The target is a zeta toxin domain-containing protein from Xanthocytophaga.

Target sequence: MNVSSTEELYGDQYTTVYFLLVQKIAIVKVHNAFVPMSNYREALRQIAGFAEQRQINKLIIDAQNLVAYHRPSVEWSFTDWKRQAFNHGLSVYCYVLPRNEEYQKKLKNEIHRIKNANPDLGFLKQIRISFCDSLDEAVME

Starting nanobody, numbered sequentially along the chain: QVQLQESGGGLVQAGGSLRLSCAASGSTVRGNDMTWYRQAPGKQREWVATMLTETLILYASSVEGRFTLSRDNAKNTVYLQMNSLKPEDTAVYYCNLQGRGRRYWGQGTQVTVSS

Predicted starting complex, target first:
């Protein structure tokens, strides 16, 4: 079905980052229920570095395994990291929702809260963030 | 305890085919990321293919179109069908299961492609 020529951009015990060469889609696959702050920031730093040199049409964050996150790091990713990525042309994001229904709700609410708390960050109005139930949906969207 | 056993390696002429198997015990192949890596002598380990979902299967550009990754849930086994083999495909092939918080590796199976 979805067979793609791909590059592995980054990997540690918590995340792996794949880049689908034809679609120019980056996928962050989260393997654990939680990603420590330093690993989270390093994975994102690698993607931003890649985005400086190569076009990324969409970033998919596969959060299906998550049941916890470091809240200040998530906020930093919206206020600082996504601004950097936006300056390199990355404006489309898809989150594959956590399987845990309670945590699914928490993630959506946190993203909504961050955007509402930062109305003066104009670039946040220019990025598209969507939520998907599966990786297959996220890739096709 | 999770264990992975690779098999199906061997010596084959260029242009030939091999099917590698990775049988898992102590965990299921269903619901986990199943990955093949390879390592040639004196080189760094190279990512080959990953099954992220039943329908989303990712391949390194060097093998795309020649290699096919599949899964048999009833046998708790993943397969790597390798067609149109080239001498540069010569390596030890390792199966990897990415579970929650841990990676599990097999012992590897040697594939040798002669010209």
């Amino acid at each position: 079905m979805n067979v793609s020529s791909t590059e592995e951009l980054y990997g540690d015990q918590y995340t792996t980052v794949y880049f689908l060469l034809v679609q120019k889609i980056a996928i962050v696959k989260v393997h654990n229920a939680f990603v420590p702050m330093s690993n989270y920031r390093e994975a994102l730093r690698q993607i931003a570095g890649f985005a400086e040199q190569r076009q990324i049409n969409k970033l998919i964050i596969d959060a299906q395994n998550l049941v916890a996150y470091h809240r200040p790091s998530v906020e930093w990713s919206f206020t600082d990291w996504k601004r950097q990525a936006f300056n390199h042309g990355l404006s489309v994001y898809c989150y594959v929702l956590p399987r845990n229904e309670e945590y699914q709700k928490k993630l959506k609410n946190e993203i909504h809260r961050i955007k509402n708390a930062n109305p003066d960050l104009g670039f946040l109005k220019q990025i598209r963030i969507s939520f998907c139930d599966s990786l297959d949906e996220a890739v096709m969207e | 305890q999770v264990q992975l056993q690779e098999s199906g390696g061997g010596l084959v002429q260029a242009g030939g085919s091999l099917r590698l198997s990775c049988a898992a015990s102590g965990s299921t192949v269903r619901g986990n990321d199943m990955t093949w890596y390879r390592q040639a002598p004196g080189k760094q380990r190279e990512w080959v293919a990953t099954m992220l979902t039943e329908t989303l299967i990712l391949y390194a550009s060097s093998v795309e179109g020649r290699f096919t990754l599949s899964r048999d849930n009833a046998k708790n086994t993943v397969y790597l069908q390798m067609n149109s083999l080239k001498p540069e495909d010569t390596a030890v092939y390792y199966c990897n299961l990415q579970g929650r918080g841990r990676r599990y590796w097999g012992q590897g199976t040697q594939v040798t492609v002669s010209s």

All structures and outcomes here were computed, and no experiment supports any statement about binding.

The first step applied Thr55Ile/Gln98Asp/Gly101Ala, and the modelled interface improved. In CDR2, Ile55 traded a hydrogen bond to target Asp136 for packing against it. In CDR3, Asp98 added a hydrogen bond to target His31, while Ala101 kept the backbone bond to target Asn32. Binder Arg103 also engaged His31, although binder Asp33 stopped bonding to it. No single swap could be credited, and all three entered the template, the best design so far.

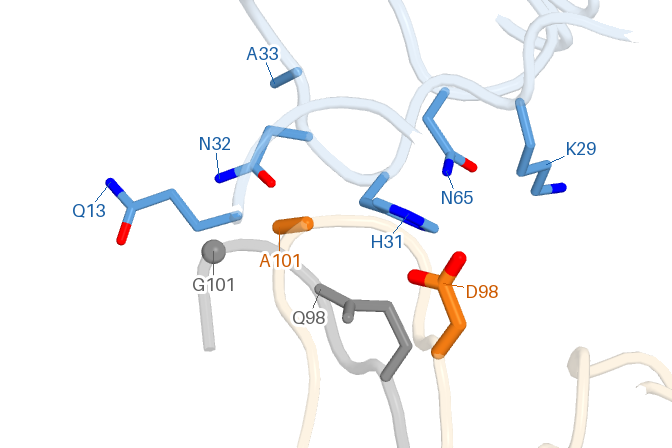
Gln98Asp and Gly101Ala near target His31, Asn32 and Ala33, with old side chains gray, new ones orange and target residues blue. Here and below, any dashes link polar atoms that lie close in one sampled model; the text goes by what most predictions agree on, which may be fewer bonds.

With Gly31Asn/Ile57Ala/Gly99Thr, the modelled interface deteriorated sharply. Asn31 in CDR1 found no lasting partner, and Thr99 in CDR3 only grazed target His31. Ala57 in CDR2 gained backbone bonds to target Asn2 and Ser4, but binder Leu56 left target Val139 and binder Arg103 lost its bond to His31. Those losses may have outweighed the gains, and the template was kept.

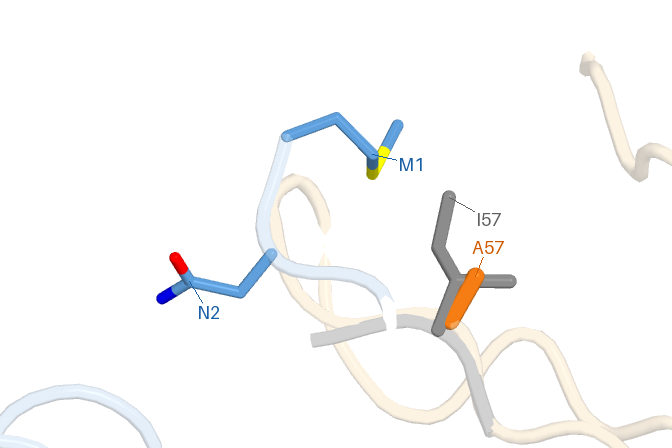
Ile57Ala beside target Met1 and Asn2.

Leu56Pro/Ile57Leu, both in CDR2, caused a large deterioration, leaving the model without a reliable placement for the nanobody. Leu56 had rested against target Val139, while Ile57 had only brushed target Val3 and Ser4. Proline would shorten the hydrophobic reach and constrain the backbone, a plausible but untested cause.

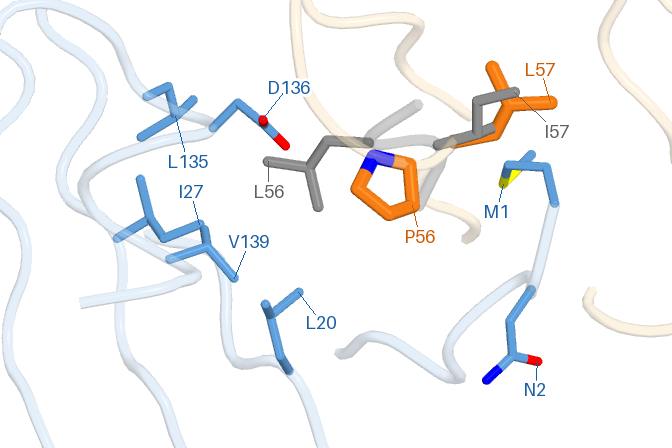
Leu56Pro and Ile57Leu with target Met1, Asn2, Leu135 and Val139.

After Glu54His/Ile55Asn/Arg103Gln, the modelled interface deteriorated greatly, and the binding arrangement became uncertain. Glu54 had held no stable contact, but Ile55 had packed against target Asp136, and Arg103 had both touched and hydrogen-bonded to target His31. Disturbing CDR2 and CDR3 together may have loosened both holds.

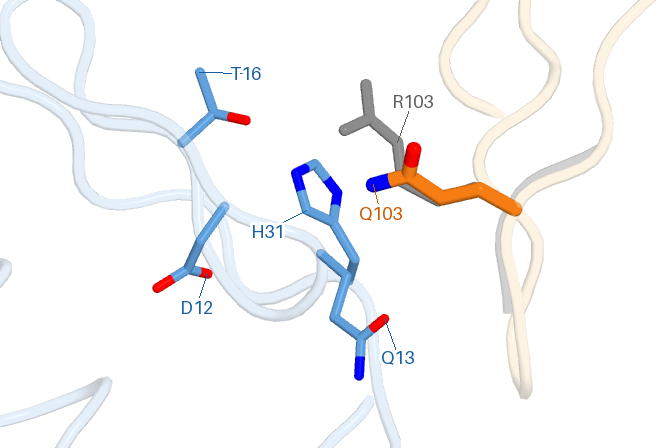
Arg103Gln laid onto the earlier design's pose, near target Asp12, Gln13 and His31.

The step to Leu58Trp/Arg102Leu brought a severe deterioration, with no trustworthy complex predicted. Leu58 in CDR2 had nestled among target Thr6, Tyr18 and Leu20, whereas Arg102 in CDR3 had scarcely reached target His31. Tryptophan's bulk was therefore the likelier problem, although the pair was not separated.

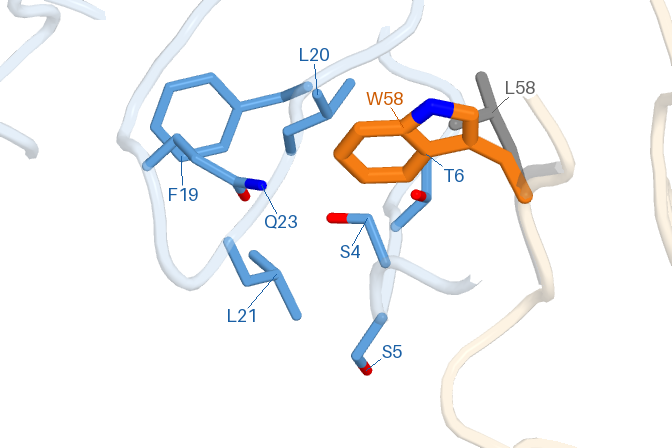
Leu58Trp laid onto the earlier design's pose, near target Ser4, Thr6 and Leu20.

Under Asp33Arg/Thr53Ile/Tyr59Asn/Gly99Asn, the modelled interface deteriorated heavily, and no convincing fit emerged. Asp33 in CDR1 had formed a salt bridge with target Lys29, which arginine would be expected to repel. Isoleucine lacked the hydroxyl that Thr53 could offer target Asp136, and asparagine was a polar substitute for Tyr59 against target Val3. Gly99 had made only glancing contact. Any of these swaps could have contributed.

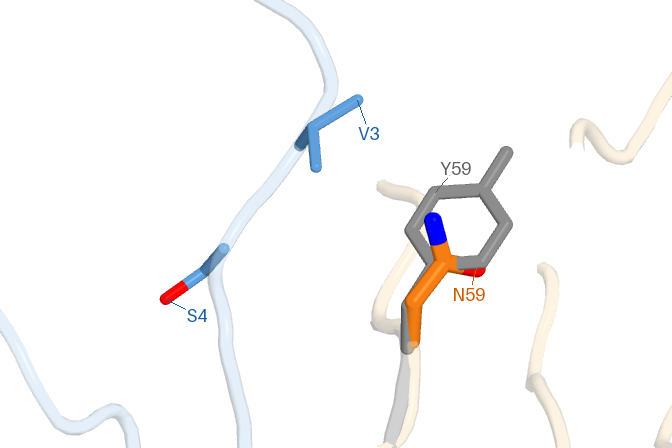
Tyr59Asn laid onto the earlier design's pose, beside target Val3 and Ser4.

Leu52Phe on its own improved the modelled interface. In the template, this CDR2 leucine had packed only against target Leu135, whereas phenylalanine also reached target Tyr18 and Lys29. Its broad ring probably filled the space between an aromatic neighbour, a leucine and the lysine's hydrocarbon stem. Binder Ile55 also gained a backbone bond to target Asn2, though binder Thr50 eased away from Tyr18. Phe52 joined the template.

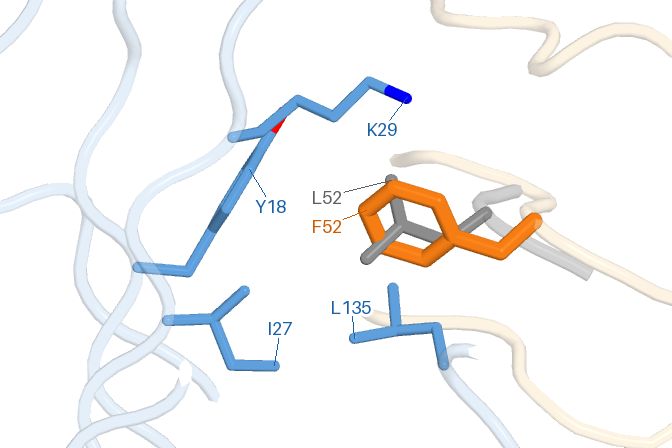
Leu52Phe among target Tyr18, Ile27, Lys29 and Leu135.

Arg102Gln left the modelled interface essentially unchanged. Both side chains merely skimmed target His31, suggesting that the positive charge at this CDR3 position contributed little. The template retained arginine.

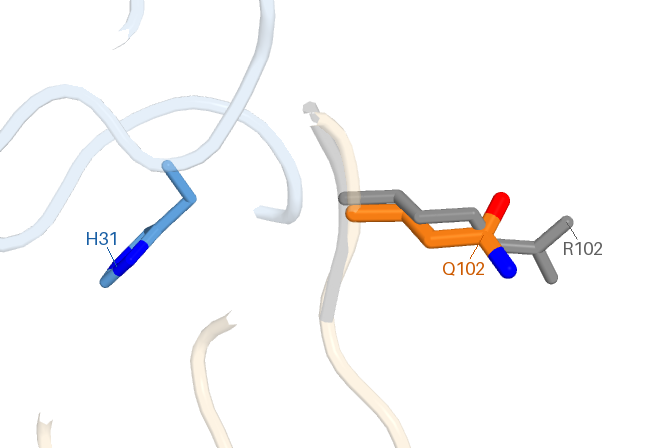
Arg102Gln beside target His31.

For Ile57Val, the modelled interface held about level. Ile57 had shared a backbone hydrogen bond with target Asn2, while valine lay loosely along target Asn2, Val3 and Ser4. Both are β-branched and suit an extended backbone, which may explain the tolerance. The swap was not adopted.

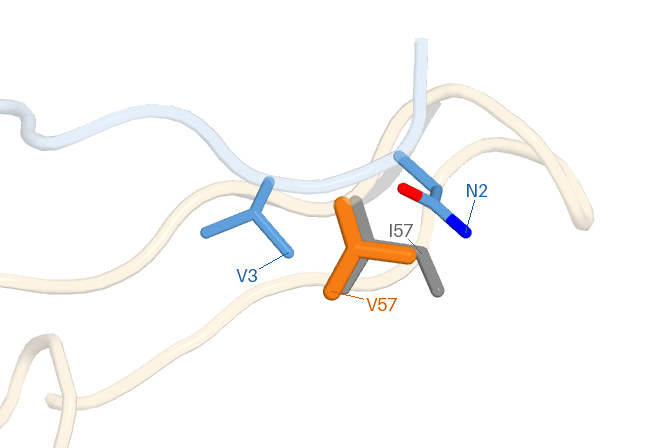
Ile57Val beside target Asn2 and Val3.

Next came Thr53Ser/Arg102Gln, and the modelled interface improved. Ser53 in CDR2 preserved the hydrogen bond to target Asp136 while giving up threonine's packing there, and Gln102 stayed at the fringe of target His31. Binder Ala101 regained its backbone bond to target Asn32. Since Arg102Gln alone had been neutral, serine was the likelier source of the gain, though the contacts did not clearly show why. Both swaps were carried forward.

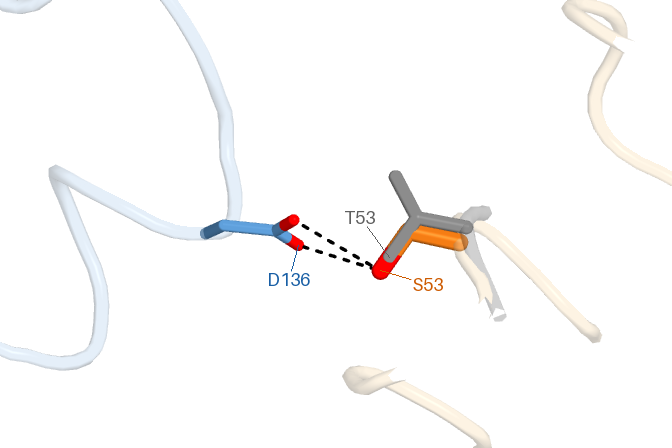
Thr53Ser beside target Asp136.

Asp33Ser/Ser53His/Ile55Val/Arg103Gln made the modelled interface deteriorate drastically, with no dependable docking position. Asp33 had paired with target Lys29, Ser53 had bonded to target Asp136, and Ile55 had leaned on target Asp136 and Met140. Arg103 had linked target His31 with the backbone of target Asp12. With so many attachments altered, the damage could not be assigned to one swap.

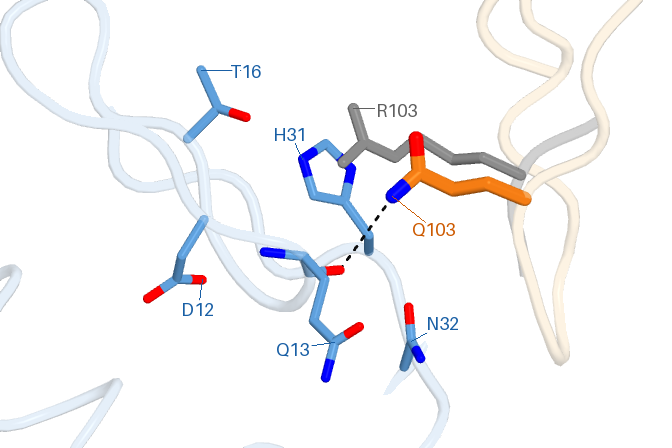
Arg103Gln with target Asp12, Gln13, His31 and Asn32.

An improvement in the modelled interface followed Arg30Ser/Tyr59Val/Gly99Ala/Arg100Asn. Val59 in CDR2 maintained the packing on target Val3 and the backbone bonds to target Ser4 and Thr6, so an aromatic ring appeared unnecessary. Ser30, Ala99 and Asn100 made no persistent target contacts. However, replacing binder Arg100 removed a positive charge near target Arg99, and binder Ala101 settled against target Asn32, Ala33 and Asn65. Reduced repulsion may have let CDR3 sit closer. All four swaps entered the template.

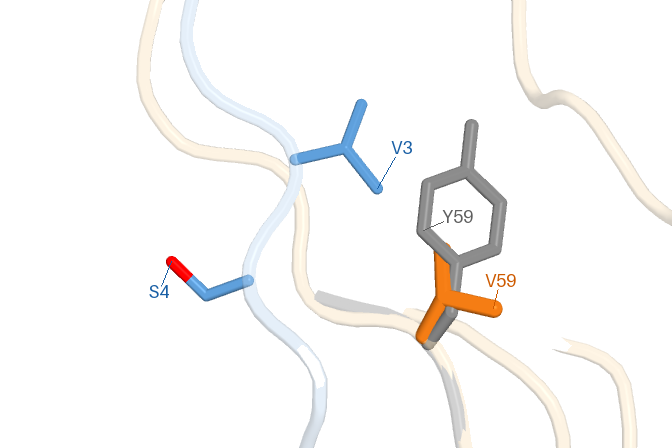
Tyr59Val beside target Val3 and Ser4.

When Arg103Ala was tried alone, the modelled interface deteriorated markedly. Arginine had packed against target His31 and hydrogen-bonded to it, while alanine made no lasting contact. Binder Ala101 also lost its backbone bond to target Asn32, suggesting that the long arginine helped to anchor the surrounding loop. Arg103 stayed.

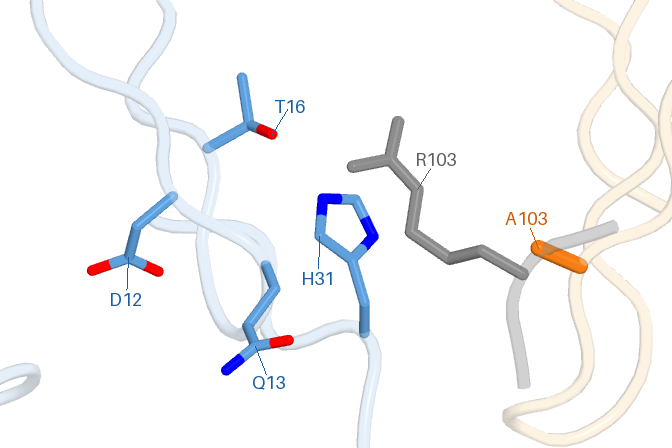
Arg103Ala near target Asp12, Gln13, Thr16 and His31.

Thr50Asp/Phe52Pro produced a steep deterioration of the modelled interface. Asp50, like threonine, hardly met target Tyr18. Pro52 kept contact with target Leu135 but lost the ring's reach to target Tyr18 and Lys29. That loss fitted the earlier benefit of phenylalanine, although a poorly accommodated charge at binder position 50 could also have mattered. The template stood.

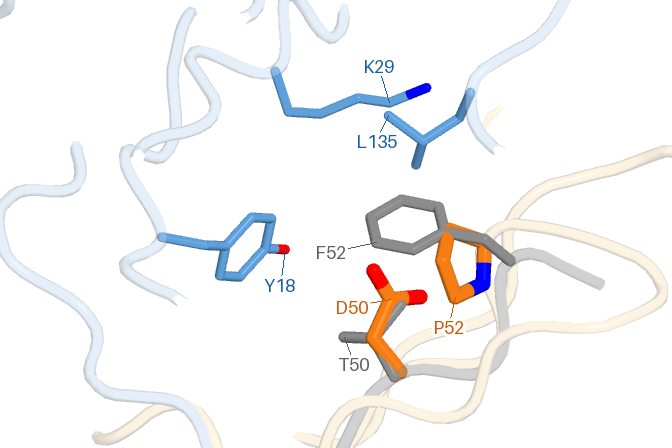
Thr50Asp and Phe52Pro with target Tyr18, Lys29 and Leu135.

With the single swap Leu58Tyr, the modelled interface deteriorated substantially. Tyrosine still touched target Thr6 and Leu20, but exchanged leucine's contact with target Tyr18 for one with target Ser4. Neighbouring binder Ile57 lost its backbone bond to Ser4. Together with the tryptophan variant, this suggested a site poorly shaped for large rings, and leucine was retained.

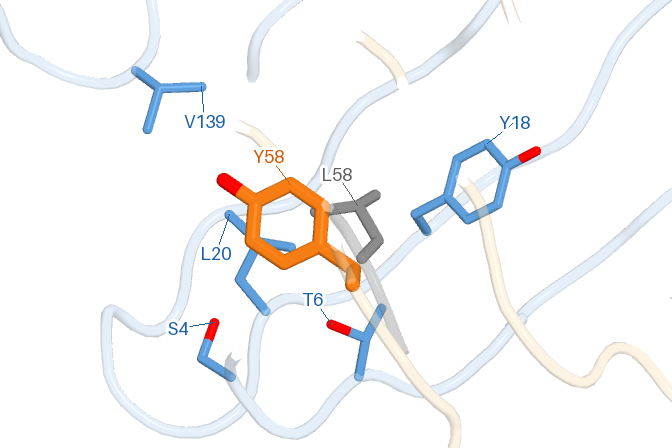
Leu58Tyr among target Ser4, Thr6, Tyr18 and Leu20.

The best design overall was the template formed at the Arg30Ser/Tyr59Val/Gly99Ala/Arg100Asn step. Its modelled interface was confidently placed and greatly improved over the start.

Final sequence: QVQLQESGGGLVQAGGSLRLSCAASGSTVSGNDMTWYRQAPGKQREWVATMFSEILILVASSVEGRFTLSRDNAKNTVYLQMNSLKPEDTAVYYCNLDANAQRYWGQGTQVTVSS

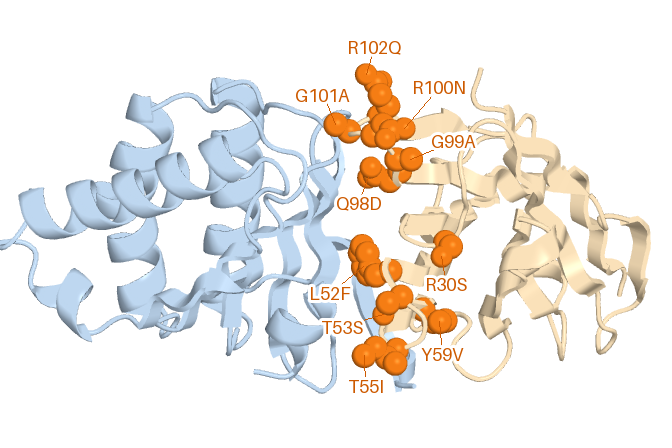
The whole final complex, with the target pale blue, the binder pale orange and side chains that differ from the start as orange spheres.

The predictions favored a binder whose CDR2 and adjoining framework ran alongside the target's N-terminal strand, with Ile55, Ile57, Val59 and Ser61 making backbone bonds to target Asn2, Ser4 and Thr6. Beside this pairing, they favored hydrophobic side chains of particular shapes: phenylalanine at binder position 52 against target Tyr18, Lys29 and Leu135, and leucine at 58 against target Thr6, Tyr18 and Leu20. Binder Trp47 and Leu56 extended this packing, though neither was tested alone.

The favored polar contacts were a small hydroxyl side chain at binder position 53 for target Asp136, an acid at 33 for target Lys29, and Asp98 and Arg103 for target His31. Of these, Arg103 had the most direct support. A small Ala101 fitted against target Asn32, while binder positions 57 and 102 tolerated valine and glutamine respectively.

The predictions argued most clearly against a large ring at binder position 58 and against truncating Arg103. Proline at 52 or 56, loss of the acid at 33, and positive charge near target Arg99 also looked best avoided, though that evidence came only from combined swaps.